Client: My target is a low-complexity protein from Hyellaceae: MDIKELLQQYAMGKRDFRGIDCFNSYLGWLDLRGINLSNANLSLAILEGVELTAANLSKANLSRSDLTAANLYKANLRGANLQGADLRGAELAYANLLGADLRCASLIGADLSNAILPDGSMMPERTIIQKRKAIA

My starting design is a 71-residue minibinder: NFTMDALPETESAAEALFQIVEENSDDDDDEIRIIMSNPDDPDEDVVFTYEKNDDGEFELTAIDLVDKDDQ

Predicted starting complex, target first:
Amino acid sequence: MDIKELLQQYAMGKRDFRGIDCFNSYLGWLDLRGINLSNANLSLAILEGVELTAANLSKANLSRSDLTAANLYKANLRGANLQGADLRGAELAYANLLGADLRCASLIGADLSNAILPDGSMMPERTIIQKRKAIA
Amino acid sequence: NFTMDALPETESAAEALFQIVEENSDDDDDEIRIIMSNPDDPDEDVVFTYEKNDDGEFELTAIDLVDKDDQ
């Protein structure tokens, strides 16, 4: 589906976009709150700063997507493929990631307050991840 | 010292995140720190420190309670 067509239909009140193909699409900073993108192909999509509060992204392919600073508050990400996704600074509070694939994803700076991780573990209210490199 | 009963879910959450973060580590990384709020004291963080051993594998080396404003 053409992104312009998606946005027009969304503005008219449509929320059901299950299974659409948005491979390598630019969706940054758009307001897509409550959209149903379950089973959508969003691989390599640019979703920086997108508003996806309460979106349904279950079983979506988000592999290698740019989700930096995206708002995924209370999003349904059950079974989503997030392999290699960039989630730095993303808002994931209360998001449900049960069964999602987070291998190679970056979560530094993400807000995982009360999120459900892929194995069903619940995150505490504040979660910060740091890495340090060896001093050469 | 540490409260013995305060942290089992926090330790489980830290381990789940560590598995993801370790998979993304490159050979130059020598420390991973996971910082989480203490469920029994919201003004405290629990800091899980993972360091590479002599075999190059990360292992948990410290669990510390730190005032969240003193990081």

How does it sit?

Consultant: It has no reliably predicted position on the target. Every structure and binding outcome here comes from computation, not measurement.

Client: Can D29G+D45Q, in a binder loop and the second strand, be regarded as beneficial? Neither aspartate has an established contact.

Consultant: No, it is predicted to be detrimental. The variant also lacks a dependable pose, so contacts cannot explain the decline.

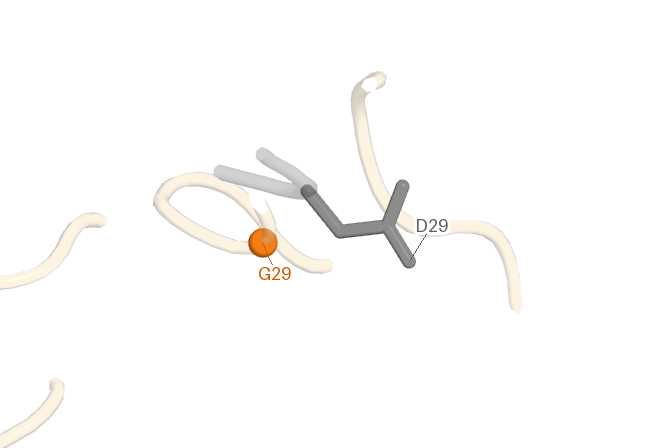
D29G, with the old binder overlaid on the new pose and no target residue nearby (throughout, old side chains are gray, new ones orange and target residues blue). Dashes in these pictures mark polar contacts in a single prediction; the text goes by what most predictions agree on, which may be fewer bonds.

Client: What's the verdict on N24G+D30G, in the helix and first strand, again with no known contacts?

Consultant: Favourable: predicted binding improves, making this the current lead. A pose emerges, with G24 grazing target C104 and A105, while G30 makes no lasting contact. Removing a side chain may let the helix approach, though either substitution could be responsible.

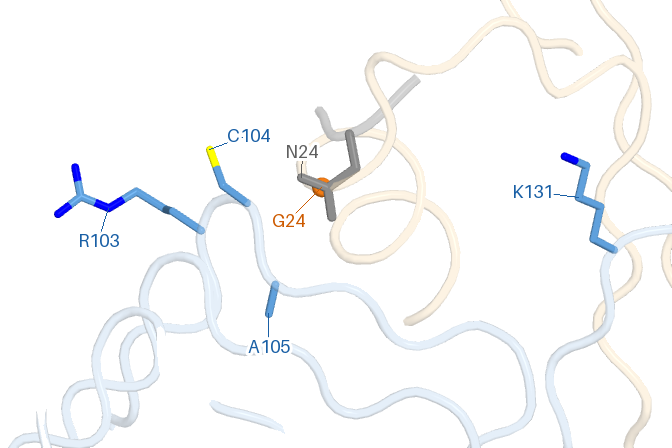
N24G beside target R103, C104, A105 and K131.

Client: Does A13I+D29N lose or gain affinity against the current lead? Helix residue A13 brushes target M122, M123 and P124; D29 has no steady partner.

Consultant: It loses a great deal of predicted affinity, and the pose becomes uncertain. Added bulk and lost charge arrive together, so I cannot assign blame.

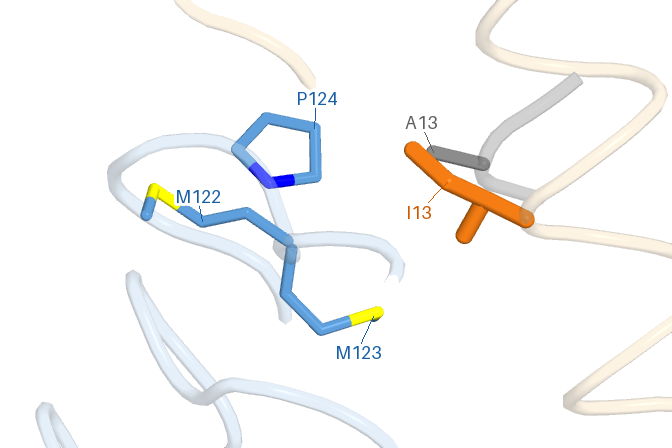
A13I beside target M122, M123 and P124.

Client: Does E23D+E31Y help? E23, in the helix, rests against target R103. E31, in the first strand, lies against target R132 and hydrogen-bonds with it backbone to backbone.

Consultant: No, it is predicted to be very detrimental, with no clear docking. Shortening one acid and removing another may suit these arginines poorly.

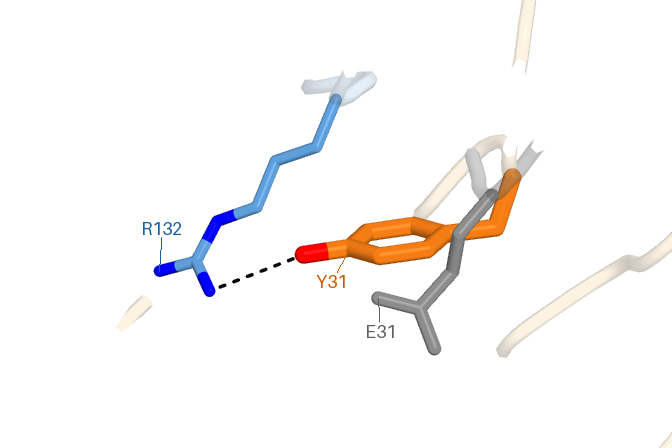
E31Y beside target R132.

Client: How do you judge A13M+A16Y+L17F+D45E? Besides A13's light contacts, A16 skims target L117, D119 and S121, and L17 nestles against target L112, L117, M123 and I129. D45 forms a salt bridge with target R126.

Consultant: Very unfavourable, with much weaker predicted binding and no settled pose. Three larger side chains on one helix face may overcrowd the interface.

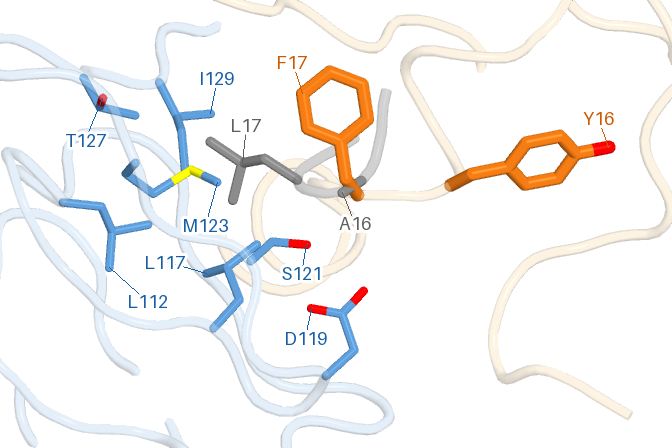
L17F and A16Y overlaid on the earlier pose, near target L112, L117, D119, S121, M123, T127 and I129.

Client: Is affinity lost or gained with G24E+I35V? G24 grazes target C104 and A105. I35, in the first strand, pairs its backbone with target I128 and leans on Q130.

Consultant: Predicted affinity falls sharply, and docking becomes unreliable. Glutamate may not fit where glycine sits, or valine may offer too little packing surface.

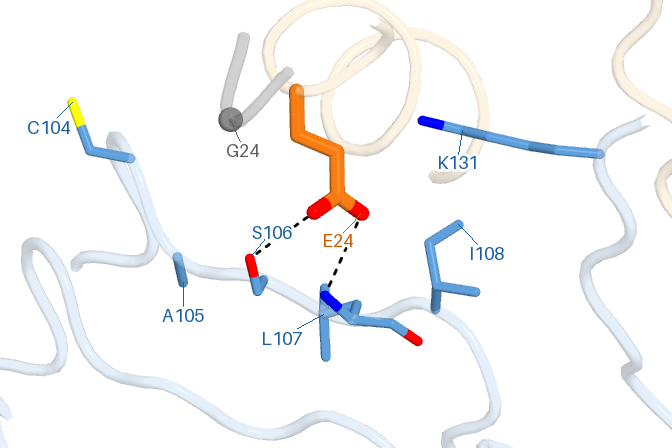
G24E near target C104, A105, S106, L107, I108 and K131.

Client: Is L17F+V21A+E23D+I34V beneficial? L17 fills its hydrophobic patch, V21 meets target I129, E23 meets target R103, and I34 just reaches target I128.

Consultant: No, it is predicted to be strongly detrimental, leaving no trustworthy pose. Enlarging one hydrophobic side chain while trimming two could spoil the fit.

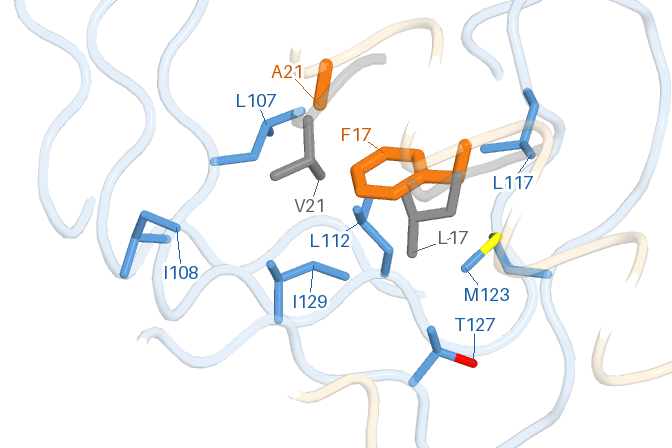
L17F and V21A near target L107, I108, L112, L117, M123, T127 and I129.

Client: What about E23W+D29N? E23 lies against target R103, and D29 still has no steady partner.

Consultant: Very unfavourable: modelled binding is far weaker and the placement uncertain. Tryptophan may be too bulky here, but D29N appears in an earlier failure too.

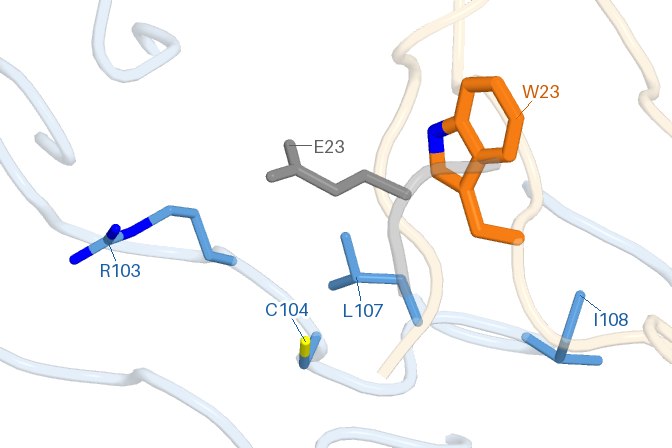
E23W overlaid on the earlier pose, near target R103, C104, L107 and I108.

Client: Does E31T+I32T+Q71N lose or gain? E31 pairs with target R132, I32 lightly touches target I129 and Q130, and the terminal Q71 is free.

Consultant: It loses heavily in predicted affinity and has no convincing pose. Threonine suits strands, but here it removes a charge and hydrophobic surface that may both matter.

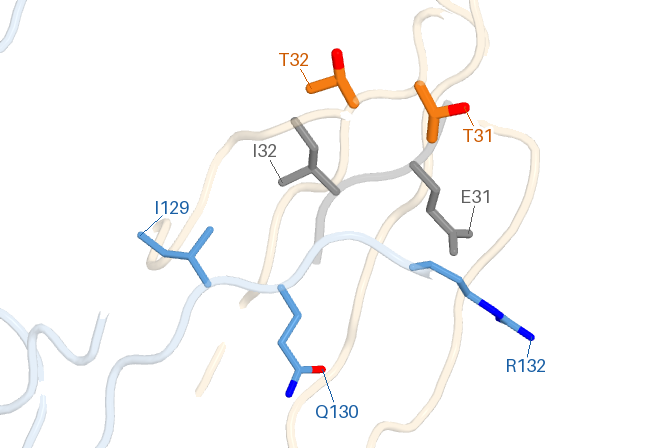
E31T and I32T overlaid on the earlier pose, near target I129, Q130 and R132.

Client: Can A13I+A16K be considered beneficial? Both alanines only skim the target, A13 at M122 to P124 and A16 at L117, D119 and S121.

Consultant: Yes, it is predicted to be beneficial, and becomes the current lead. I13 packs against target M123, while K16 forms a salt bridge with target D119 and a hydrogen bond to S121. Binder I32 gains target I108, though I20 and S37 lose packing against target P118 and R126. The longer side chains seem to reach chemically matching partners. Evidently isoleucine is tolerated at 13, at least alongside K16.

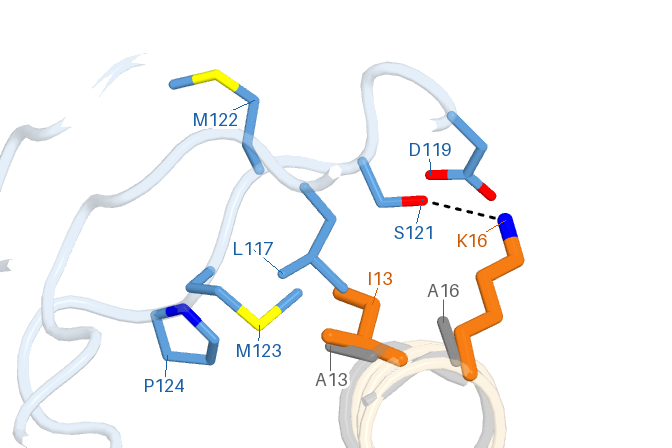
A13I and A16K near target L117, D119, S121, M122, M123 and P124.

Client: What's your verdict on E31Q+S37W? E31 now also has a salt bridge to target R132. S37, in the same strand, hydrogen-bonds to the backbone of target R126.

Consultant: Unfavourable, with weaker predicted binding. W37 covers target P124, E125 and R126, and both positions keep their backbone pairing. However, the salt bridge, the extra serine hydrogen bond and I32's packing disappear, and binder K68 nears the like-charged target R126. Those costs may outweigh the added surface.

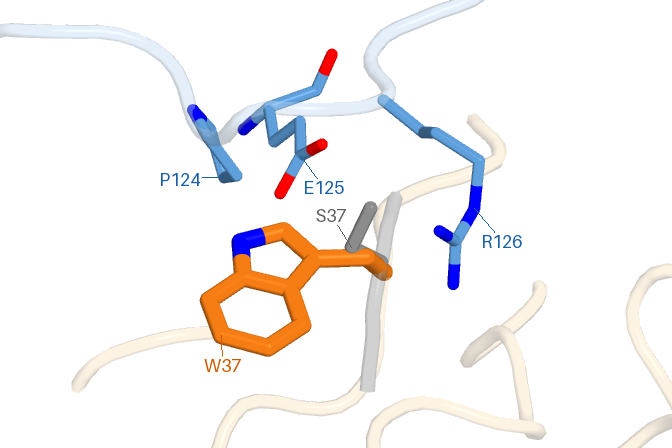
S37W beside target P124, E125 and R126.

Client: Which way does affinity move with L17F+V21A+D29Q+M36Q? L17 contacts target L112, L117 and I129, and V21 shares I129. D29 now forms a salt bridge with target K131, and strand residue M36 rests on target P124 and T127.

Consultant: Far down, in the prediction, with no stable placement. Every variant containing L17F has fared badly, suggesting a poor fit for the ring, though it never comes alone.

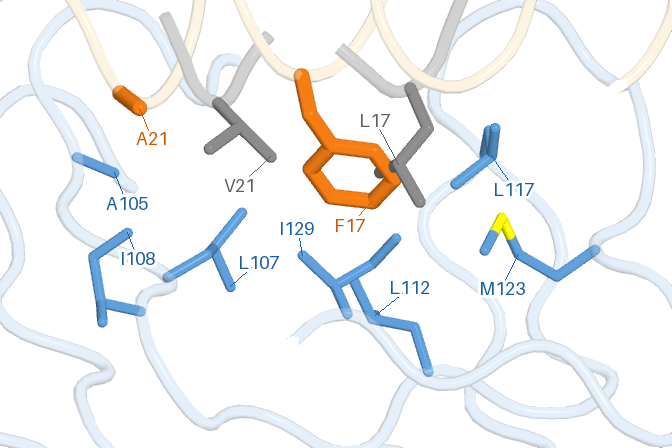
L17F and V21A near target A105, L107, I108, L112, L117, M123 and I129.

Client: Does L17H+S37Q help engagement? L17 has those same hydrophobic partners, and S37 bonds to the backbone of target R126.

Consultant: No, it is predicted to be highly detrimental, and the pose is unresolved. A polar ring probably suits that patch poorly, and glutamine may not reproduce serine's short hydrogen bond.

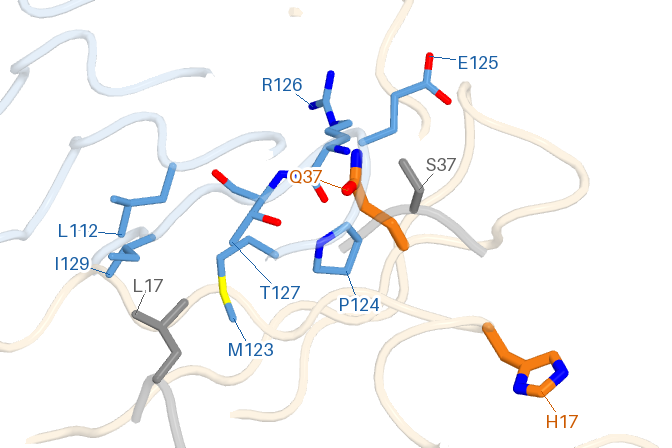
L17H and S37Q overlaid on the earlier pose, near target L112, M123, P124, E125, R126, T127 and I129.

Client: And the verdict on S25E+R33H? Loop residue S25 has no regular partner, while strand residue R33 pairs its backbone with target Q130.

Consultant: Favourable: predicted binding improves, and this becomes the current lead. E25 lies against target I108 and forms a salt bridge with K131. H33 keeps the backbone pairing and packs against target R132, which E31 stops doing. The new charge pair is a plausible, unisolated cause.

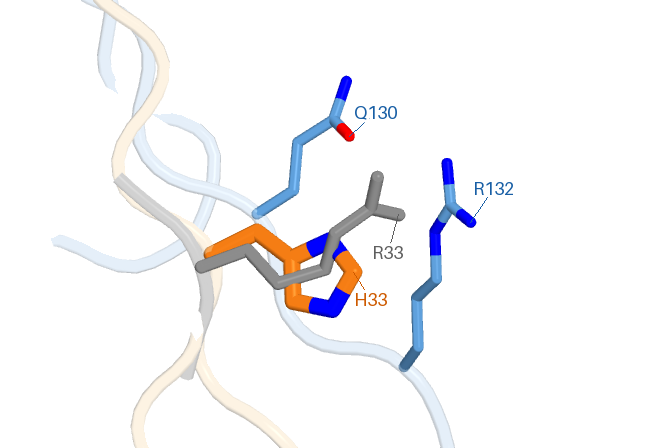
R33H beside target Q130 and R132.

Client: Does E23Q+H33R+M36L+Y50F lose or gain affinity? E23 touches target R103, H33 target Q130 and R132, and M36 target P124 and T127. Y50, in the second strand, has no target partner.

Consultant: It gains predicted affinity and takes over as the current lead. Q23 hydrogen-bonds to the backbone of target C104. The restored R33 adds a hydrogen bond to target Q130, despite sitting near the positive R132. L36 keeps methionine's contacts, and F50 makes none. Binder S37 gains a bond to target E125's backbone, while L17 slips off target L112 and L117. The added hydrogen bonds may explain the gain.

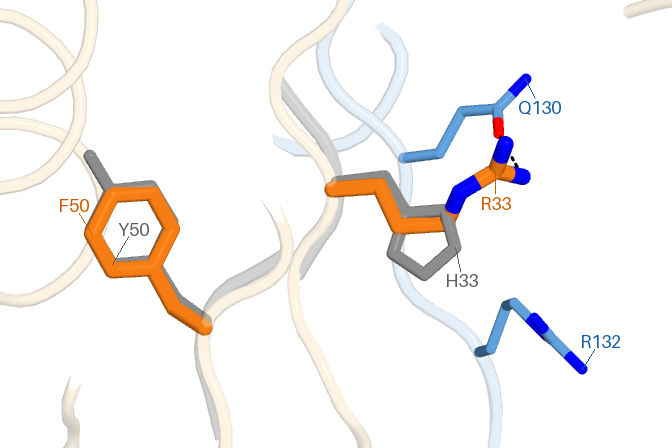
H33R and Y50F, with target Q130 and R132.

Client: Can L17E+I35V be called beneficial? L17 now rests on target I129, and I35 pairs with target I128 while packing against it and Q130.

Consultant: No, it is predicted to be severely detrimental, with no credible pose. Burying a charge among hydrophobic residues is probably costly, although I35V also features in an earlier failure.

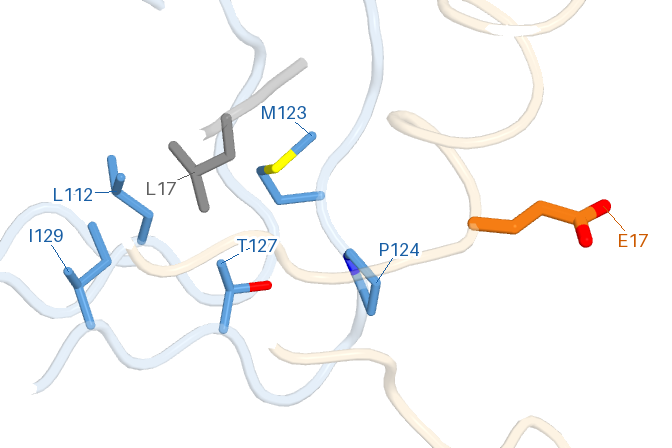
L17E overlaid on the earlier pose, near target L112, M123, P124, T127 and I129.

Client: How does P8Q+F18M+E22K fare? None of these helix residues contacts the target consistently.

Consultant: Favourably: predicted binding improves, so this is now the current lead. The replacements make no steady contacts either, but I13 gains target P124, and L17 trades target I129 for L117 and M123. The effect seems indirect, perhaps a reseating of the helix.

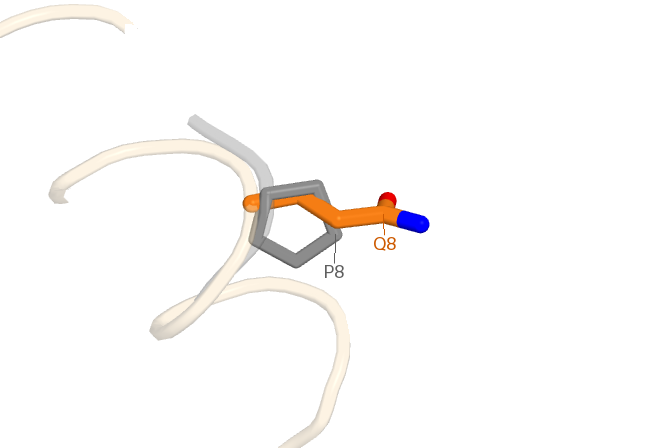
P8Q, with no target residue close enough to draw.

Client: Does I20D+E31D lose or gain affinity? I20, in the helix, packs against target L102, and E31 pairs with and leans on target R132.

Consultant: It loses predicted affinity. D20 leaves L102 and only grazes target A105 and L107. D31 keeps the backbone pairing and forms a salt bridge with R132, which apparently cannot offset the lost packing.

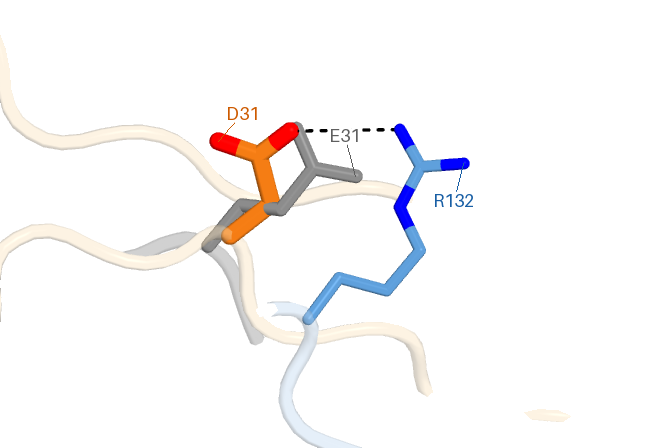
E31D beside target R132.

Client: Which design is best overall?

Consultant: The one completed by P8Q+F18M+E22K. It also carries A13I, A16K, E23Q, N24G, S25E, D30G, M36L and Y50F, and its confidently modelled interface is predicted to bind far better than the start.

Its sequence is: NFTMDALQETESIAEKLMQIVKQGEDDDDGEIRIILSNPDDPDEDVVFTFEKNDDGEFELTAIDLVDKDDQ

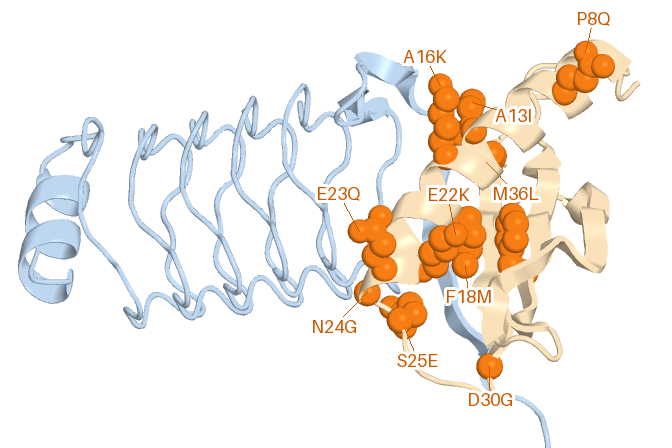
The final complex, with the target pale blue, the binder pale orange and side chains that differ from the start as orange spheres.

Client: What does this target want from a binder?

Consultant: The predictions favor a strand and a helix working together. Binder positions 31, 33, 35 and 37 pair their backbones with target R132, Q130, I128 and R126, supported by hydrophobic I32 and L36. The helix offers aliphatic side chains at 13, 17, 20 and 21 to target M123, P124, L117, L102, L107 and I129.

Around these, they favor lysine at binder position 16 for target D119, glutamine at 23 for the C104 backbone, acids at 25 and 27 for K131, and aspartate at 45 for R126. Glycine at 24, aspartate at 29 and glutamate at 31 also look worth keeping.

They disfavor rings or charge at 17, an acid at 20, trimming 21 or 35, and bulk at 37. Because substitutions always come in groups, each single-position preference remains an inference.